# Point mutations in a minibinder against a Bacillales GNAT acetyltransferase

The target is an acetyltransferase (GNAT) family protein from Bacillales.

Target sequence: MAEIVDLIEKELSEDFLSIIQAFRCTYKIDEHNISTDIEDFLKNDAYELQQSHMTVTKLFFNSDKQFVGYYTLFNDTVPKIGKDKLKKEHWDLPKSEKFYPAVRLHYIGVDDKYRDQDIGYTMLMSAIDTCYTISTISGCVFMSVQALKNSVGFYENYNFIRLSSGKYLQNMVLKLEDISDTE

Starting minibinder sequence: MEEKFPLSPEAERVLRRWLKLAILIIRRKKARFRDDDDDDDDDDDDDRRSLEALAERLAFTFGRLFFQYNSDDAIVQDVADYLRRRLFDVIDE

Predicted starting complex, target first:
């Protein structure tokens, strides 16, 4: 196995406001359009939203203390899932609910100059683990994401399941199954 | 529960939780390959390579985060290698 080098996770705070302004994260929507939404959210919105308890943002640093990426979570809902889909996935969920409680992965992004180092998958694993922790102290059935079309495989590798699709985004969920670490 | 690394109780709980999560990821991916409408013959080698690559990634990414619970490089490497071997056993099931 290749040599493993740590990745340090920290919660966004006032101390990091200047560091996050250097973040660059671009992605192609299609052949002709590039988006900076992931970059812009971190720079313009993340701290204010966290101060008002709308979101929580986690920052990641490499062993050289360089800022390499982030993700943001907030509490959300997933609309009622059709009976055929529930049966196919073997999900036994309450029938009377119009929606299911979830934690939304709002944004996840790696700085452009640190791509192709498995930082994205590392951050996704941390986010999944955080969602499992949340589910032990508050009702939470799913971790949810609206995936870019070219990122669907990234989430499917970690058991996210496709739900309804919009024009530009694929709604996906991970069901937070009971993973007990007692006995 | 048997031969274990010299880990704190917290680190041991994290290892057990992540091992279960990683196993579920591998098993679901295996099941997806079995349920595929396969109209080509020798996809089994590509499926196995995909599962092995996923197991390698899971072990590597776990190790990077596990440093938060144990900063001894040798122990982290051994734990990641253990996770990798367990996941390969699941692939072979």

All structures and binding outcomes described here are computed predictions, and none has been measured.

## Step 1: R32Y

Arg32, in binder helix 1, only grazes target Glu156. Predicted affinity decreases when it becomes tyrosine, so the starting design remains the parent. Tyr32 finds no lasting partner on the target, and the marginal contact it gives up does little to explain the result.

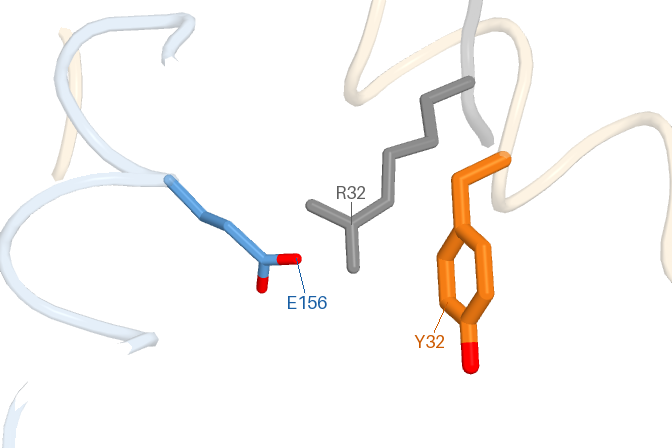
R32Y near target Glu156, with the old side chain in gray, the new one in orange and the target in blue. Each close-up shows one of several predicted models, with close polar atoms joined by dashes; some don't hold up in repeat predictions, and the text doesn't count them.

## Step 2: T61L

Thr61, in binder helix 2, rests against target Tyr121 and Thr122. Leucine here is predicted to be severely damaging and is discarded. The mutant cannot be placed reliably on the target, so its contacts are unknown. One plausible reading is that the site accommodates a compact threonine but not a longer side chain.

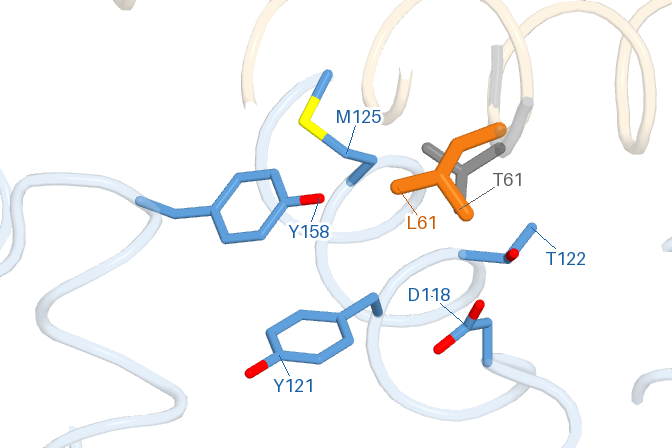
T61L with target Asp118, Tyr121, Thr122, Met125 and Tyr158.

## Step 3: L54S

Leu54, earlier in binder helix 2, lies against target Tyr158. With serine in its place, predicted affinity decreases sharply, and the parent is kept. Ser54 makes no persistent contact with the target. A small polar group probably cannot cover the aromatic ring as leucine does, and modest repacking along helix 1 does not appear to compensate.

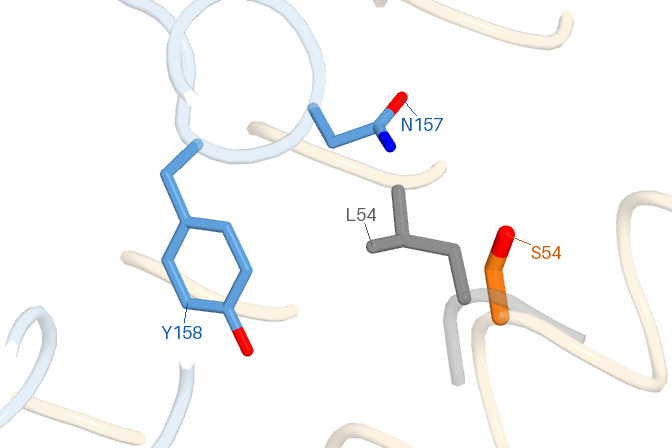
L54S beside target Asn157 and Tyr158.

## Step 4: F60G

The ring of Phe60, in binder helix 2, contacts target Ile4 and Asp118. Mutation to glycine is predicted to be highly damaging, and Phe60 stays. No dependable model of the complex emerges. Glycine removes the whole packing surface and also tends to destabilize helices, and either effect could contribute.

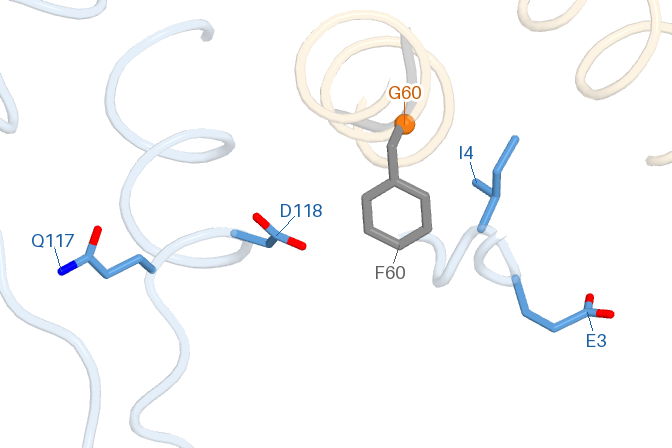
F60G with target Glu3, Ile4, Gln117 and Asp118.

## Step 5: Q68N

Gln68, in binder helix 2, brushes target Leu7 and Glu9. Shortening it to asparagine brings a large decrease in predicted affinity, and the parent is unchanged. Asn68 hydrogen-bonds to the backbone of target Leu7. Meanwhile, binder Trp18 loses its hydrogen bond to target Asp129, and binder Leu21 trades target Tyr132 for Met125. The local contacts do not explain the loss, though the distant shifts may play a part.

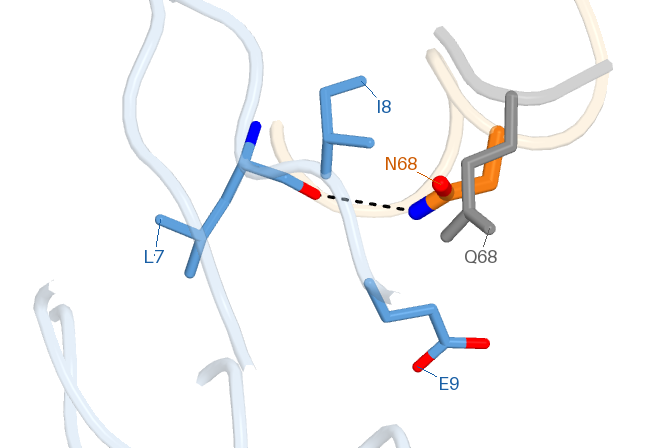
Q68N beside target Leu7, Ile8 and Glu9.

## Step 6: R28Q

Arg28, in binder helix 1, leans on target Asn159 and Ile161. Glutamine at this position is predicted to be advantageous, and the R28Q design becomes the parent.

Gln28 forms a hydrogen bond with target Asn159. Along the same helix, binder Arg17 gains hydrogen bonds to target Thr133 and the Asp129 backbone, and binder Leu24 meets target Tyr132. Binder Leu21 and Gln77 lose touch with target Ile179 and Ile4, respectively. The shorter, neutral amide may pair better with the asparagine and let helix 1 settle more favorably.

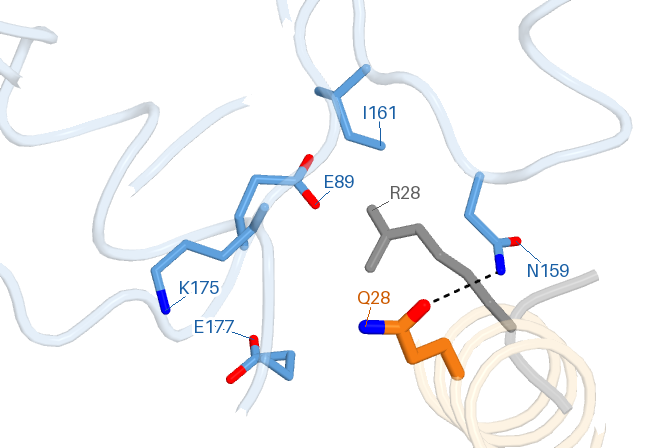
R28Q with target Glu89, Asn159, Ile161, Lys175 and Glu177.

## Step 7: L83I

Leu83, in binder helix 3, has no sustained contact with the target. Its isomer isoleucine is predicted to be tolerated, but offers no gain and is not adopted. Ile83 also stays clear of the target, which likely explains why this conservative exchange matters so little.

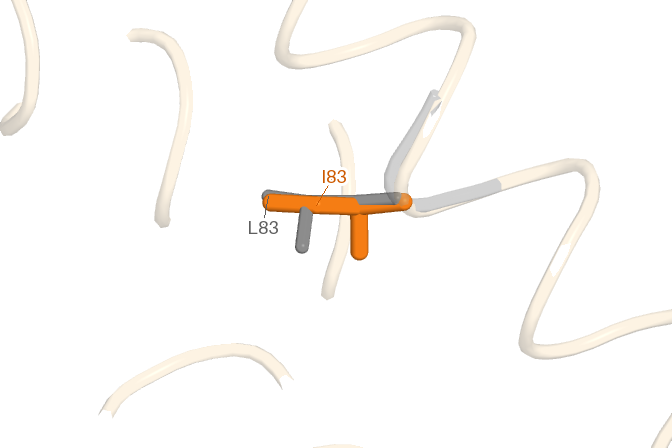
L83I, with no target residue close enough to be shown.

## Step 8: Q68S

In the current parent, binder Gln68 lies along target Ile8 and Glu9 and hydrogen-bonds to both the backbone and side chain of Glu9. Predicted affinity is essentially unchanged with serine, and the parent is retained. Ser68 only skims target Leu7, Ile8 and Glu9. The glutamine's hydrogen bonds may therefore bring little net benefit, perhaps because a flexible polar side chain must shed water and mobility to form them.

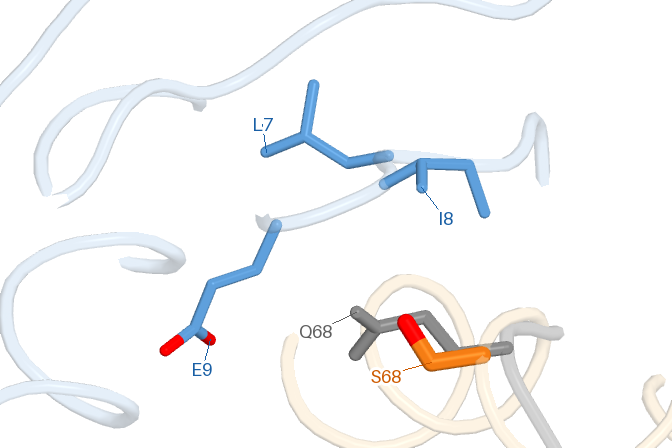
Q68S beside target Leu7, Ile8 and Glu9.

## Step 9: L21A

Leu21, in binder helix 1, nestles among Ile128, Asp129 and Tyr132 of a target helix. Truncation to alanine is predicted to be strongly damaging and is rejected. Ala21 reaches only Tyr132, and binder Arg17, Ile25 and Lys29 each lose a hydrogen bond to the target. Leucine's nonpolar bulk probably both fills this patch and positions the rest of helix 1.

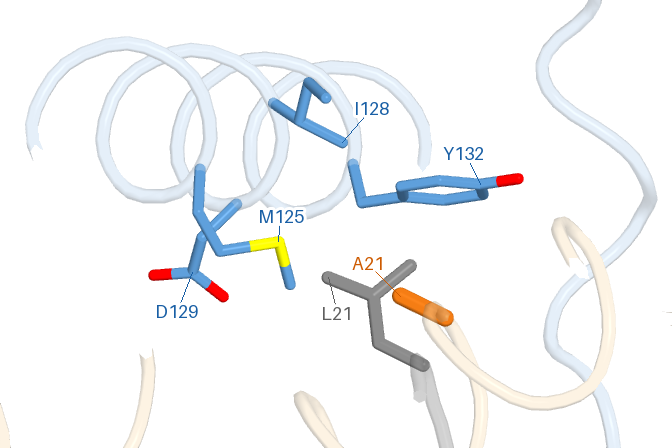
L21A with target Met125, Ile128, Asp129 and Tyr132.

## Step 10: R32E

With R28Q in place, binder Arg32 forms a salt bridge with target Glu89 and rests on target Ile161. On mutation to glutamate, predicted affinity decreases steeply, so arginine is kept. The mutant's binding mode is too uncertain to interpret, but repulsion between the new carboxylate and Glu89 is a likely cause.

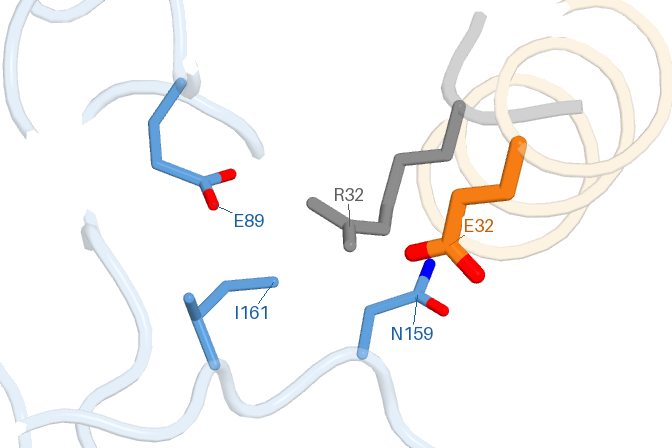
R32E with target Glu89, Asn159 and Ile161.

## Step 11: R17Y

Arg17, in binder helix 1, makes a salt bridge with target Asp129, hydrogen-bonds to its backbone and to target Thr133, and lies against target Tyr132. Tyrosine is predicted to be damaging here and is not carried forward. Tyr17 contacts target Ile179 instead, leaving all the earlier partners behind. A single nonpolar contact seems a poor substitute for a charge pair supported by hydrogen bonds.

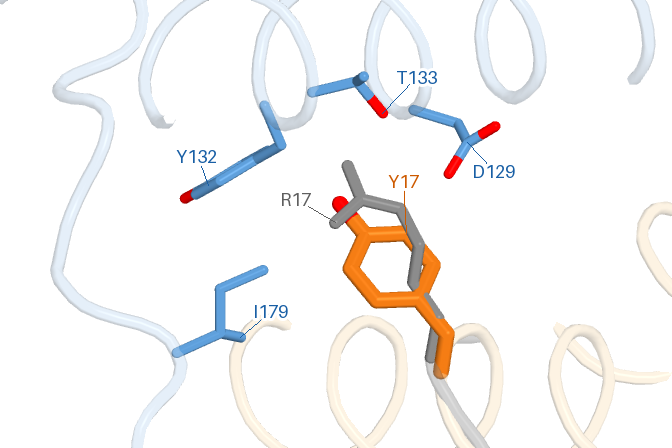
R17Y with target Asp129, Tyr132, Thr133 and Ile179.

## Step 12: F60W

Binder Phe60 now touches target Glu3, Ile4 and Asp118. Enlarging it to tryptophan decreases predicted affinity, and the parent stands. Trp60 lies instead against Met1 and Ala2 at the start of the target chain, and binder Leu54 loses contact with target Tyr158. The indole may be too large for the phenyl ring's site. Together with F60G, this suggests a preference for a side chain of about phenylalanine's size.

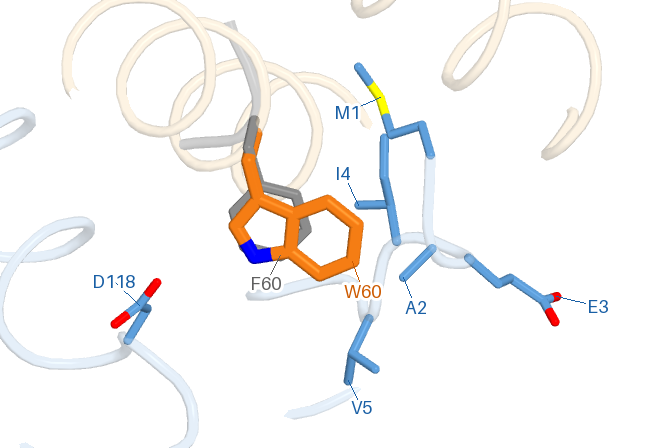
F60W with target Met1, Ala2, Glu3, Ile4, Val5 and Asp118.

## Step 13: R32K

This mutation keeps the positive charge of binder Arg32, the partner of target Glu89 and Ile161. It is predicted to be damaging, though less so than R32E, and is dropped. Lys32 makes no salt bridge and scarcely reaches Ile161, while binder Arg57 loses its salt bridge with target Asp118. Since tyrosine, glutamate and lysine all fall short, the position appears to favor arginine's reach and broad guanidinium group as well as its charge.

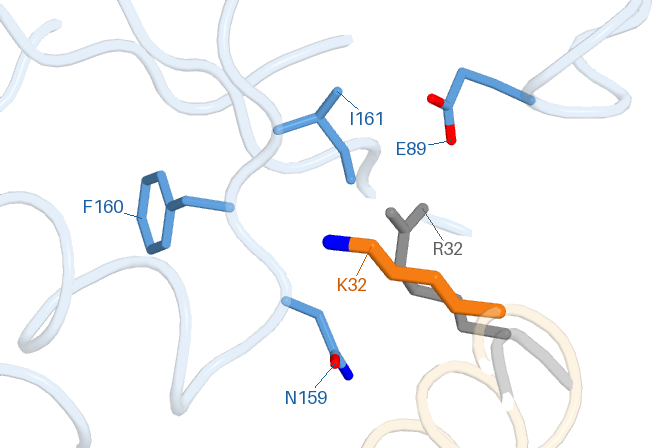
R32K with target Glu89, Asn159, Phe160 and Ile161.

## Step 14: R57A

Arg57, in binder helix 2, pairs with the carboxylate of target Asp118 and runs alongside target Tyr121 and Tyr158. Alanine gives a decrease in predicted affinity, leaving the parent as it is. Ala57 retains only a glancing contact with Tyr158. The loss probably reflects the missing salt bridge, the missing packing or both, which this mutation cannot separate.

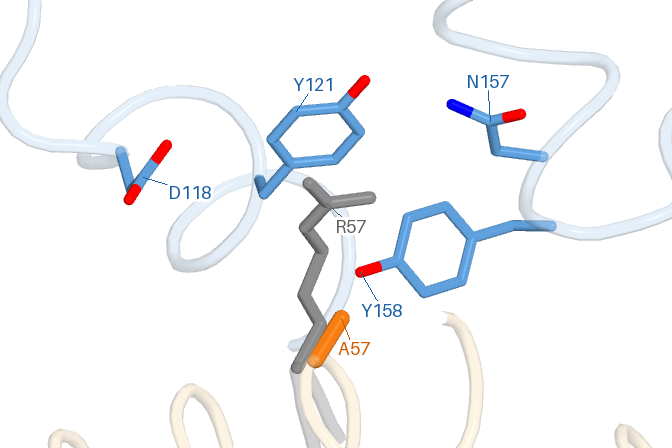
R57A with target Asp118, Tyr121, Asn157 and Tyr158.

## Step 15: A80V

Ala80, in binder helix 3, is just within reach of target Ile4. Valine is predicted to be tolerated, with no clear benefit, and alanine is kept. Val80 sits more fully against Ile4. Binder Phe60 and Phe67 already contact that residue, so further coverage may add little.

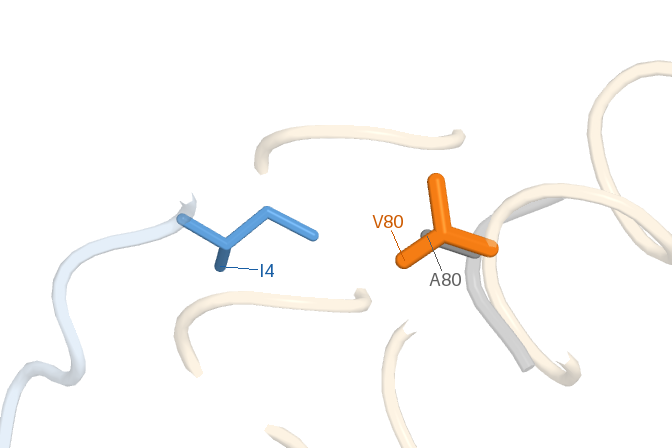
A80V beside target Ile4.

## Step 16: Q68N

The mutation from step 5 is now made in the R28Q parent, where binder Gln68 contacts target Ile8 and hydrogen-bonds to target Glu9. Predicted affinity increases, and the mutation is kept.

Asn68 hydrogen-bonds to the backbones of both target Leu7 and Glu9 while staying against Ile8. Elsewhere, binder Arg17 gives up the hydrogen bonds gained in step 6, and binder Arg64 leaves target Thr122. In step 5 the asparagine bonded only to Leu7. R28Q may seat the binder so that the short amide can grip the backbone on both sides of Ile8, which neither glutamine nor serine does.

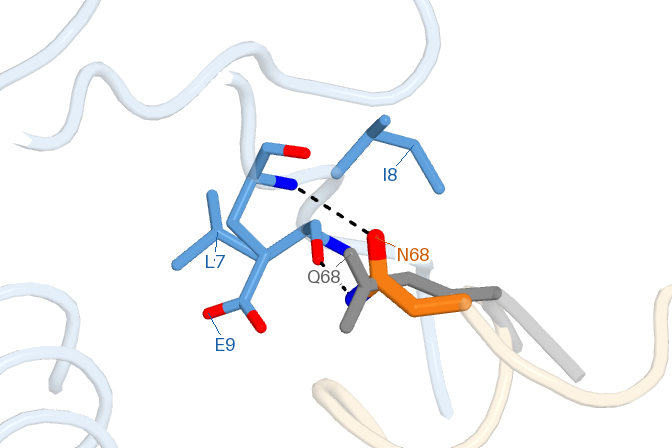
Q68N in the R28Q parent, beside target Leu7, Ile8 and Glu9.

## Final design: R28Q/Q68N

The best design is R28Q/Q68N. Its predicted affinity is far higher than that of the starting design, and its interface is modelled with confidence.

Final sequence: MEEKFPLSPEAERVLRRWLKLAILIIRQKKARFRDDDDDDDDDDDDDRRSLEALAERLAFTFGRLFFNYNSDDAIVQDVADYLRRRLFDVIDE

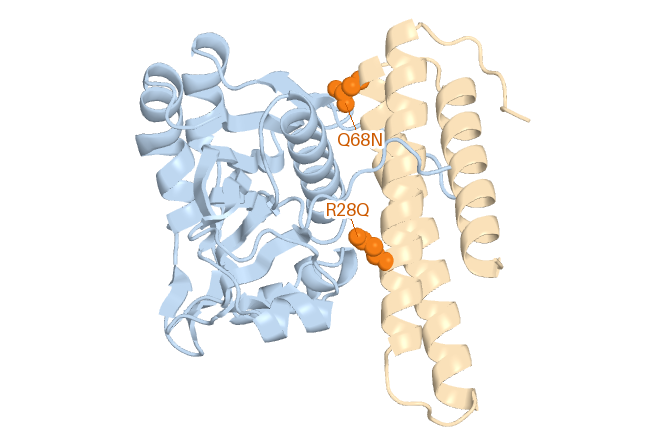
The whole R28Q/Q68N complex, with the target in pale blue, the binder in pale orange and the mutated side chains as orange spheres.

## What the predictions favor against this target

The predictions favor an interface carried by binder helices 1 and 2, with closely sized side chains at its center. Binder Leu21 covers target Ile128 and Tyr132, binder Leu54 covers target Tyr158, binder Phe60 meets target Ile4, and a compact binder Thr61 fits against target Tyr121 and Thr122.

Around these, the models prefer arginines at binder positions 17, 32 and 57, paired with target Asp129, Glu89 and Asp118, respectively. Neutral amides suit two further sites: binder Gln28 for target Asn159, and binder Asn68 for the target backbone at Leu7 and Glu9. Asn68 is favored only alongside Gln28, so a mutation's value can depend on its parent.

The predictions argue against shrinking binder residues 21, 54 or 60, enlarging residues 60 or 61, and replacing the three arginines, even with lysine at position 32. Conservative changes at positions 80 and 83 in helix 3 make little predicted difference.